Mutations in a nanobody designed against UPF0346 protein RBAM_019500

Target, UPF0346 protein RBAM_019500 from Bacillus velezensis: MKSFYHYLMKYRHPKPQDAISQFANQAYEDHGFPKTSSDYHELSSYLELSADYLETMATFDEAWEKYETEVHHA

Starting nanobody, numbered sequentially along the chain: QLQLVESGGGLVQAGGSMRLSCAASGSDLGRAMGWHRQAPGKQRELVAAIAETITKLDDSVKGRFTISRDNTKNTVYLQMNSLKVEDTAVYYCARRERRRRRGAYYWGQGTQVTVSS

This is the structural model for those sequences.
Amino acid sequence: MKSFYHYLMKYRHPKPQDAISQFANQAYEDHGFPKTSSDYHELSSYLELSADYLETMATFDEAWEKYETEVHHA
Amino acid sequence: QLQLVESGGGLVQAGGSMRLSCAASGSDLGRAMGWHRQAPGKQRELVAAIAETITKLDDSVKGRFTISRDNTKNTVYLQMNSLKVEDTAVYYCARRERRRRRGAYYWGQGTQVTVSS
């Protein structure tokens, strides 16, 4: 199963124009990101406590919903 | 409306222990809670935080402080051991708002902790 991190990395962009692309760029620079996790609660807990770059957790919840949809259709 | 009330502070000798409690009313504890402290003339700083699956401690208190939560009592705790004079501060309980901008917290009124040598 593809991890959330690996899914998110496809949204990286040199000039991000939306919140998910900005999140992907910032997560790429976050050396502590749980790169192998596919567990919502583990990722949510990490981001709540450690992701100072993430302005709102709403961005994570939106990206997570996309990930869940893609994983279930793959 | 969410209210956070801290208790358990007071005067303690260096090397001693103290347990702070933060009771929430009007709402639950949410997904992330924290303890912050503010010494005279200093900015408020994060001491400990607890989320659903992990905790985080400031380096200055690792090995001495432990944060925990009891959702059935709607309460978060800070256990403070091996207290030092530099731990003297007002300690504030905080709940992070998940969908608002980072740094938007609900705050308690604070409880004074004074550590004497």

Every structure and binding outcome here is predicted, and none is measured.

1. The first variant makes A32I and I54Y in the starting nanobody, the initial reference. Ala32 in CDR1 rests against target Glu48, and Ile54 in CDR2 against target Ser45 and Leu49. The pair is expected to hurt and is dropped. No reliable binding mode emerges; tyrosine may be too bulky against this helix.

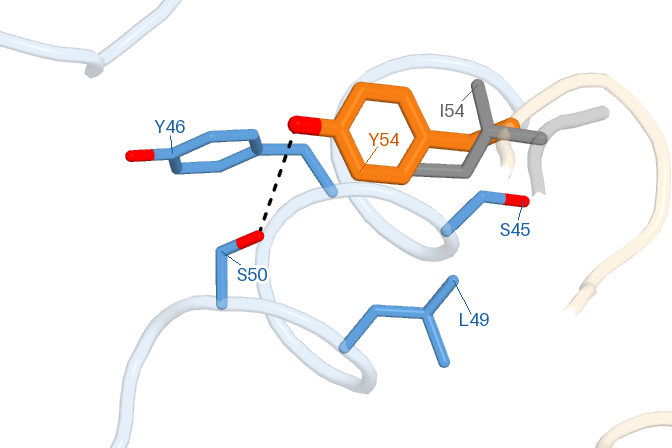
I54Y is shown near target Ser45, Tyr46 and Leu49, with the old side chain gray, the new one orange and target residues blue. The close-ups each come from a single predicted structure, whose polar contacts are dashed; the text counts only contacts that most of the models share.

2. L29I in CDR1 and L57Y in CDR2 replace leucines that lack lasting target contact. No real change is expected, and the reference stays. Neither newcomer engages the target. Binder Arg31 gains a hydrogen bond to target Tyr40, perhaps offsetting losses such as binder Arg96's salt bridge to target Glu48.

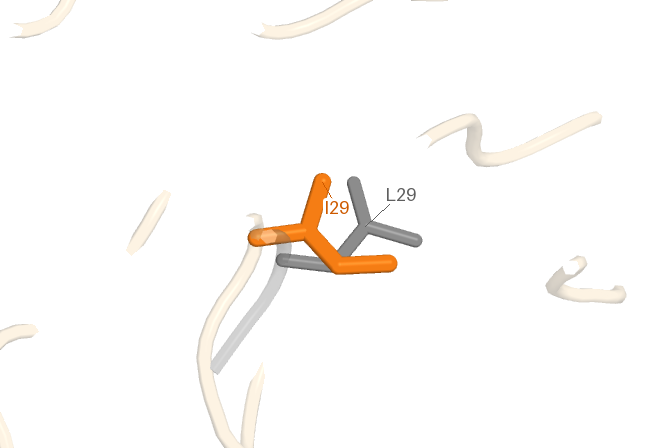
L29I is shown, with no target residue nearby.

3. A32I is paired with E52D in CDR2. Ala32 touches target Glu48, while Glu52 hydrogen-bonds to target His41 and, through its backbone, Ser45. The predicted effect is neutral, and neither is kept. In a shifted pose, Ile32 still meets Glu48 and Asp52 bonds to Ser45. New polar contacts from binder Arg31 may balance those that binder Thr53 loses.

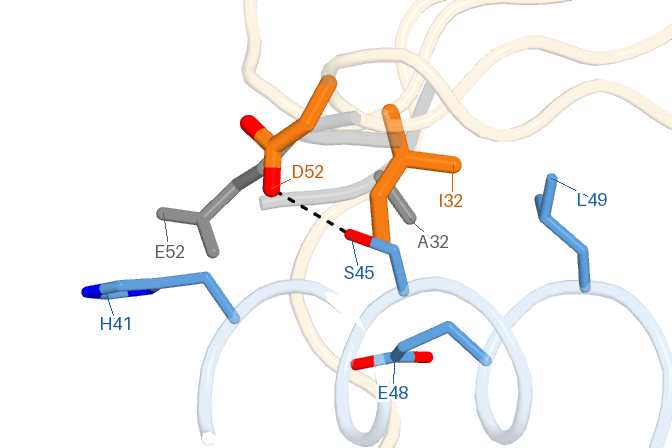
E52D and A32I appear with target His41, Ser45, Glu48 and Leu49.

4. I54M, K56Y and R99K come together. Ile54 lies against target Ser45 and Leu49, Lys56 hydrogen-bonds to the Leu49 backbone, and the backbone of CDR3's Arg99 bonds to target Thr56. Expected to hurt, the set is discarded. The nanobody cannot be placed confidently; both CDR2 replacements could fit the helix poorly, but neither is tested alone.

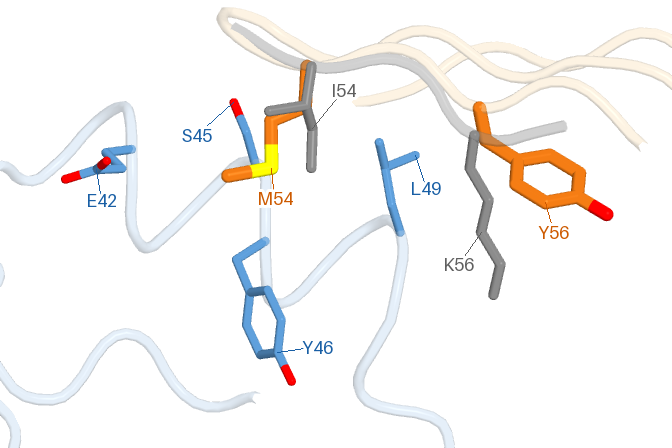
I54M and K56Y appear with target Glu42, Ser45, Tyr46 and Leu49.

5. R96N and R102I replace CDR3 arginines. Arg96 forms a salt bridge with target Glu48, and Arg102 hydrogen-bonds to the target backbone at Leu47, Ala51 and Leu54. These mutations are expected to hurt, so the reference stands. The pose becomes uncertain, plausibly because an acidic surface with exposed carbonyls suits arginine's charge and hydrogen-bond donors.

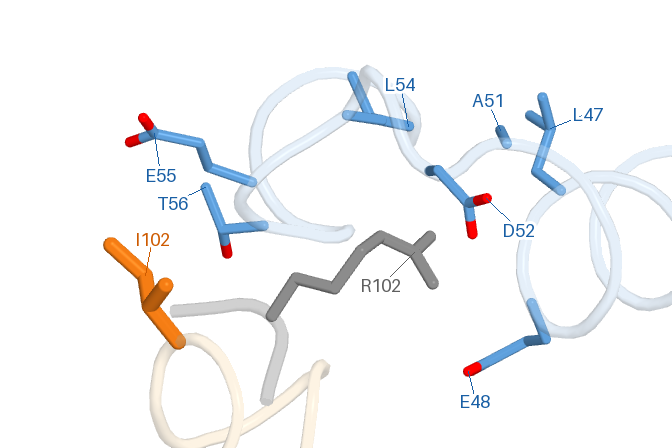
R102I is drawn among target residues including Leu47, Ala51 and Leu54.

6. This variant combines A32K, I54Y and R101K. Ala32 contacts target Glu48, Ile54 target Ser45 and Leu49, and CDR3's Arg101 target Glu55. The combination is expected to hurt and is set aside. No dependable pose results. Tyrosine at 54, shared with variant 1, is again a suspect, though never isolated.

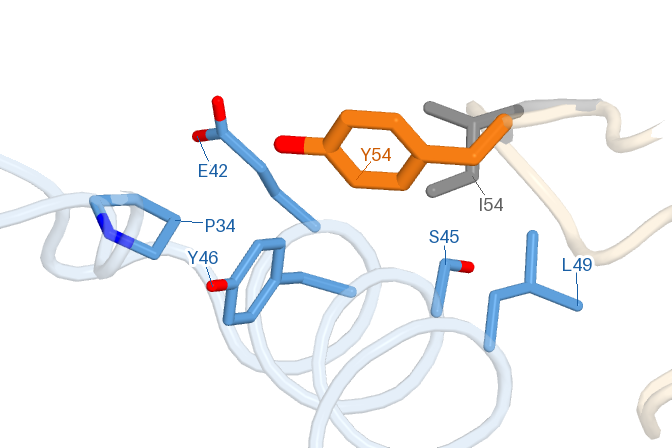
I54Y is drawn with target Pro34, Glu42, Ser45, Tyr46 and Leu49.

7. G30D joins A32I and I54V. Gly30 in CDR1 has no stable contact, Ala32 touches target Glu48, and Ile54 touches target Ser45 and Leu49. Together they are expected to help, and the variant becomes the reference. The pose shifts: Ile32 meets Leu49, Val54 nestles among target Glu42, Ser45, Tyr46 and Leu49, and Asp30 stays free. Binder Arg98 and Arg99 gain hydrogen bonds to target Ser45 and Tyr40, respectively, while binder Glu52 loses its bonds. The smaller valine may let the helix settle closer, although the credit belongs to the whole set.

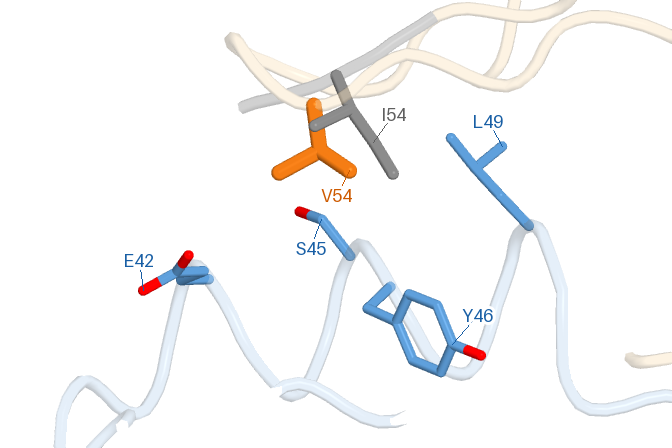
I54V is shown against target Glu42, Ser45, Tyr46 and Leu49.

8. T55L and K56N alter CDR2, where Thr55 grazes target Leu49 and Lys56 leans on target Leu49 and Ser50. The change is expected to hurt and is not adopted. The nanobody docks differently, with Asn56 against target Tyr40 and Leu55 only brushing the surface. Lysine's long aliphatic stem may help hold the earlier arrangement over Leu49.

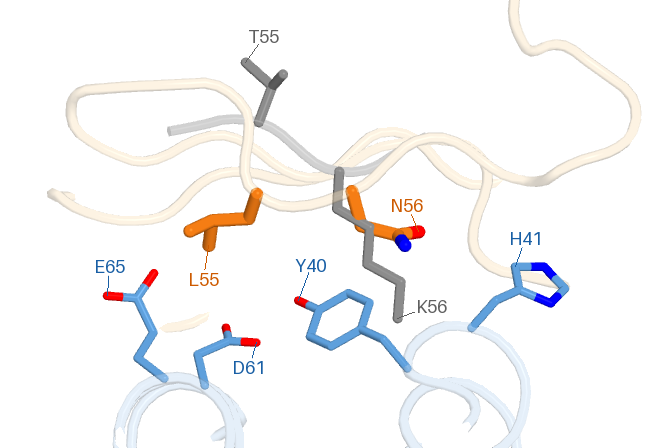
K56N and T55L appear near target Tyr40, His41, Asp61 and Glu65, with the old binder laid onto the new pose.

9. V54H and R98Y replace the valine lying on target Glu42, Ser45, Tyr46 and Leu49 and the arginine bonded to target Ser45 and Glu48. This is expected to hurt badly, and both originals stay. No convincing complex forms. Histidine probably crowds the valine's site, and tyrosine cannot reproduce the salt bridge to Glu48; either could be responsible.

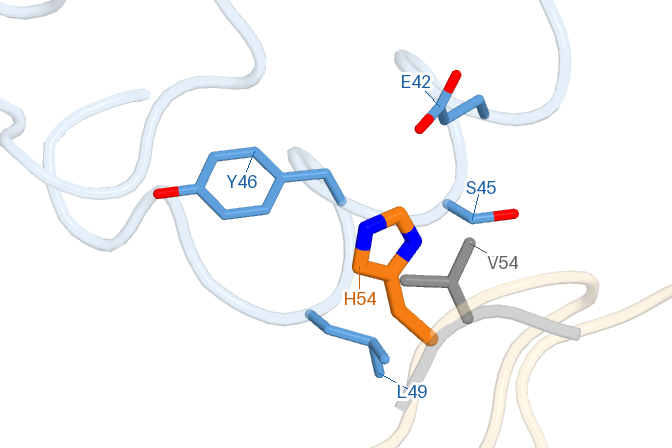
V54H is shown against target Glu42, Ser45, Tyr46 and Leu49.

10. R31Y in CDR1 and A104P in CDR3 change residues without persistent target contacts. The pair is expected to help and enters the reference. Neither new residue engages the target, but binder Ala51 now touches target Ser45, and binder Arg101 reaches target Met57. The effect seems indirect, perhaps through proline stiffening CDR3.

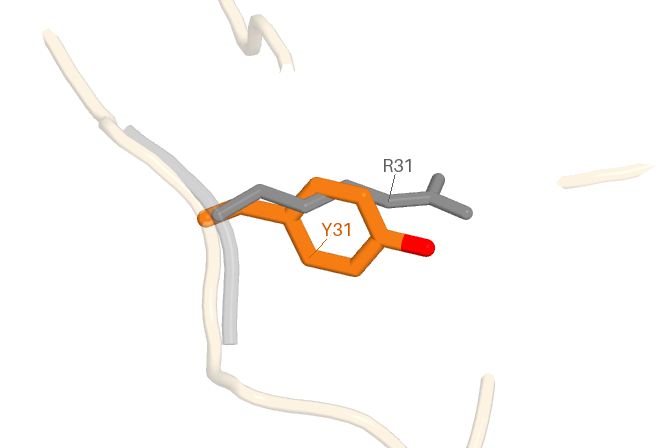
R31Y is shown, with no target residue close enough to draw.

11. Next come L29S, I32V and E52D. Leu29 has no regular target partner, Ile32 rests on target Leu49, and Glu52 skims target His41 and Ser45. The variant is expected to hurt severely and is abandoned. Val32 retains Leu49 and Asp52 skims Ser45, but binder Val54 loses target Glu42 and Tyr46. Since variant 3 tolerates E52D, lost hydrophobic bulk in CDR1 seems the likelier cause.

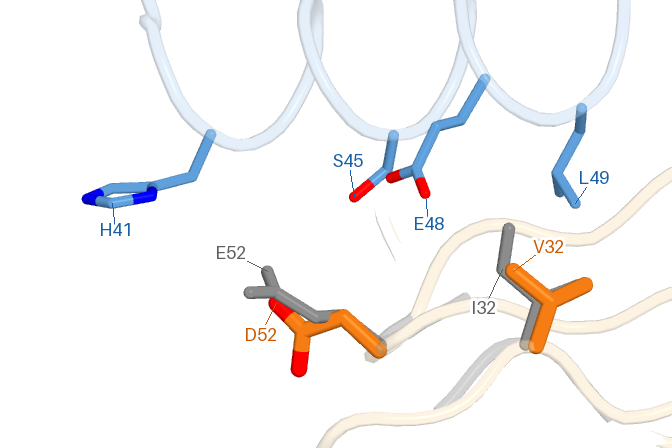
I32V and E52D appear with target His41, Ser45, Glu48 and Leu49.

12. G103A and Y105D alter CDR3 residues that form no lasting target contacts. They are expected to help slightly and are carried forward. Both remain off the interface, while binder Arg101 loses target Met57 and binder Arg102 loses a salt bridge to target Glu55. The contacts do not explain the gain.

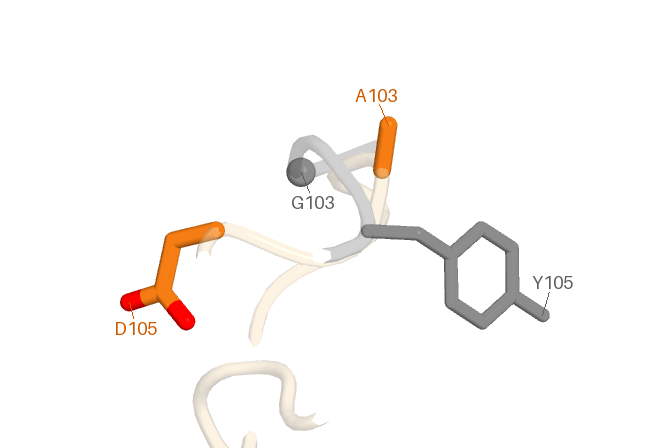
G103A and Y105D are shown without nearby target residues.

13. E52D is combined with L57Y and R100S. Glu52 lightly touches target His41 and Ser45; Leu57 and CDR3's Arg100 hold no consistent contact. The set is expected neither to help nor to hurt, leaving the reference unchanged. Of the new residues, only Asp52 grazes the target. A new salt bridge from binder Arg101 to the target's own Asp52 may offset packing lost by binder Val54 and Arg98.

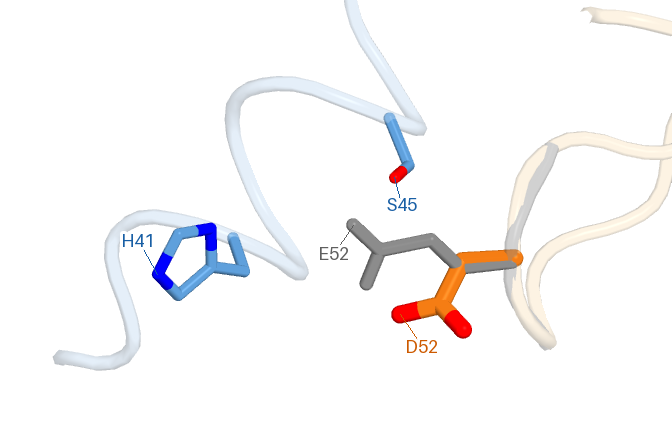
E52D is drawn beside target His41 and Ser45.

14. E52D now accompanies the reversions A103G and P104A. Glu52 skims target His41 and Ser45, whereas Ala103 and Pro104 lie off the interface. The variant is expected to hurt and is not retained. Contacts at these positions are unchanged, and packing gained elsewhere does not explain the result. Restoring glycine and removing proline may make CDR3 too flexible.

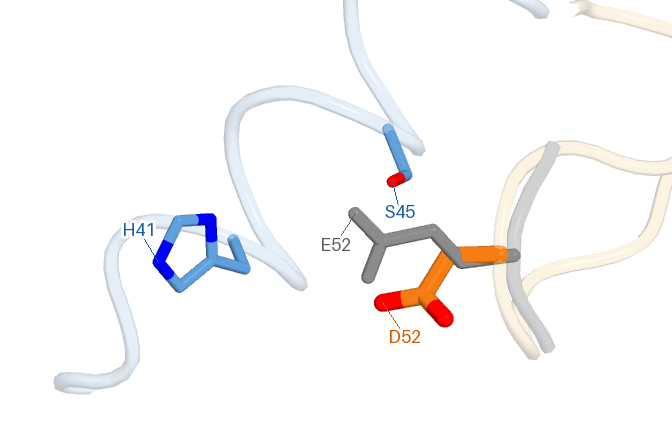
E52D appears with target His41 and Ser45.

15. E52D, R96S and R100S are made together. Glu52 brushes target His41 and Ser45, Arg96 by now only brushes target Glu48, and Arg100 has no firm partner. The trio is expected to help a little and joins the reference. Binder Asp52 grazes Ser45, neither serine engages, and binder Arg101 regains target Met57. Removing idle arginines may ease repulsion within CDR3.

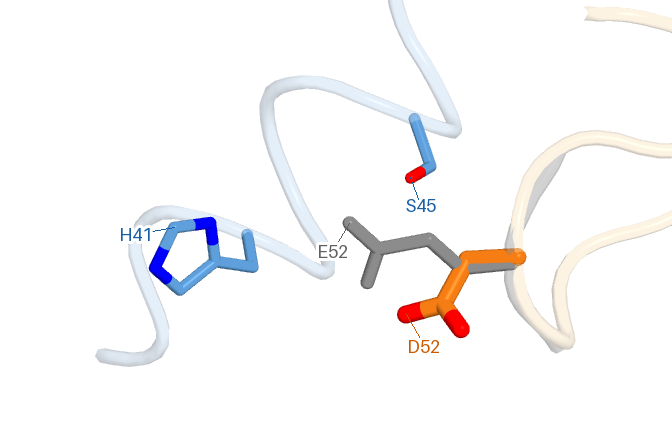
E52D is shown near target His41 and Ser45.

16. D28I and L29I replace CDR1 residues with no sustained target contact. Expected to help slightly, both are kept. Neither isoleucine engages the target, and binder Arg101 loses a hydrogen bond to the backbone of target Glu48, so the contacts leave the benefit unexplained.

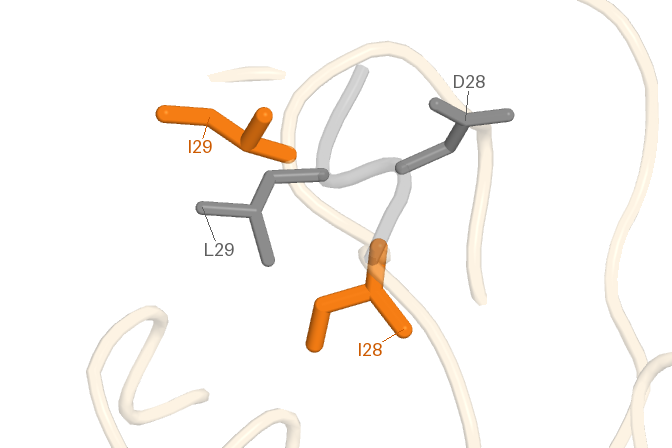
D28I and L29I are shown with the old binder laid onto the new pose and no target residue nearby.

17. L57Y and the reversion S96R change residues that currently lack a stable target partner. Little difference is expected, and the reference holds. Tyr57 stays free, while Arg96 hydrogen-bonds to the backbone of target Glu48. That gain may be cancelled as binder Val54 loses target Glu42 and binder Arg101 loses target Met57.

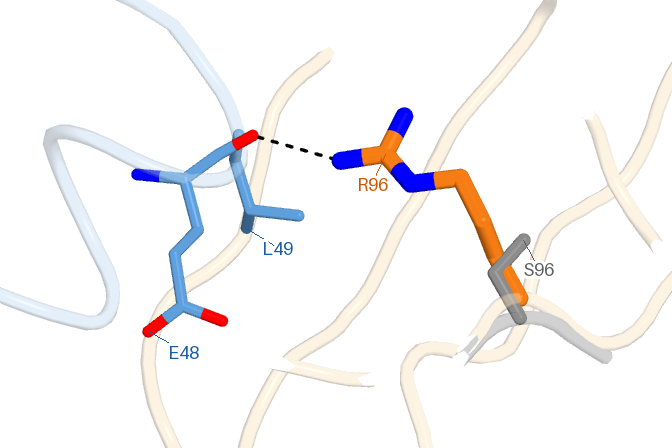
S96R is drawn beside target Glu48 and Leu49.

The best design overall is variant 16, which has a confidently modelled interface and is predicted to be far better than the start. It carries D28I, L29I, G30D, R31Y, A32I, E52D, I54V, R96S, R100S, G103A, A104P and Y105D.

Final sequence: QLQLVESGGGLVQAGGSMRLSCAASGSIIDYIMGWHRQAPGKQRELVAAIADTVTKLDDSVKGRFTISRDNTKNTVYLQMNSLKVEDTAVYYCARSERRSRRAPDYWGQGTQVTVSS

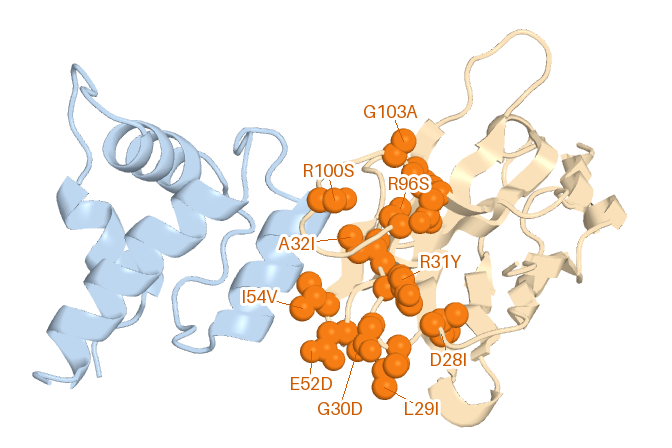
The final complex is shown with the target pale blue, the binder pale orange and side chains that differ from the start as orange spheres.

The predictions favor compact aliphatic packing on the target helix around Leu49. Binder Ile32, Ala51, Val54 and Lys56 all meet this leucine, and Val54 also covers target Glu42, Ser45 and Tyr46.

Beside this patch, they favor CDR3 arginines that find acidic or backbone partners. Binder Arg98 hydrogen-bonds to target Ser45 and forms a salt bridge with Glu48. Binder Arg99 bonds to target Tyr40 and Ser44 and pairs with Asp61. Binder Arg101 bonds to the target backbone at Leu47, Ala51 and Leu54, the role first held by binder Arg102. In this pose, the binder's arginines at 96 and 100 are dispensable.

The modelled results argue against larger side chains at binder position 54, replacing Lys56 or Arg98, shrinking the hydrophobic residues at 29 and 32, and loosening CDR3 at 103 and 104. Each of these cautions is inferred from mutations made in combination.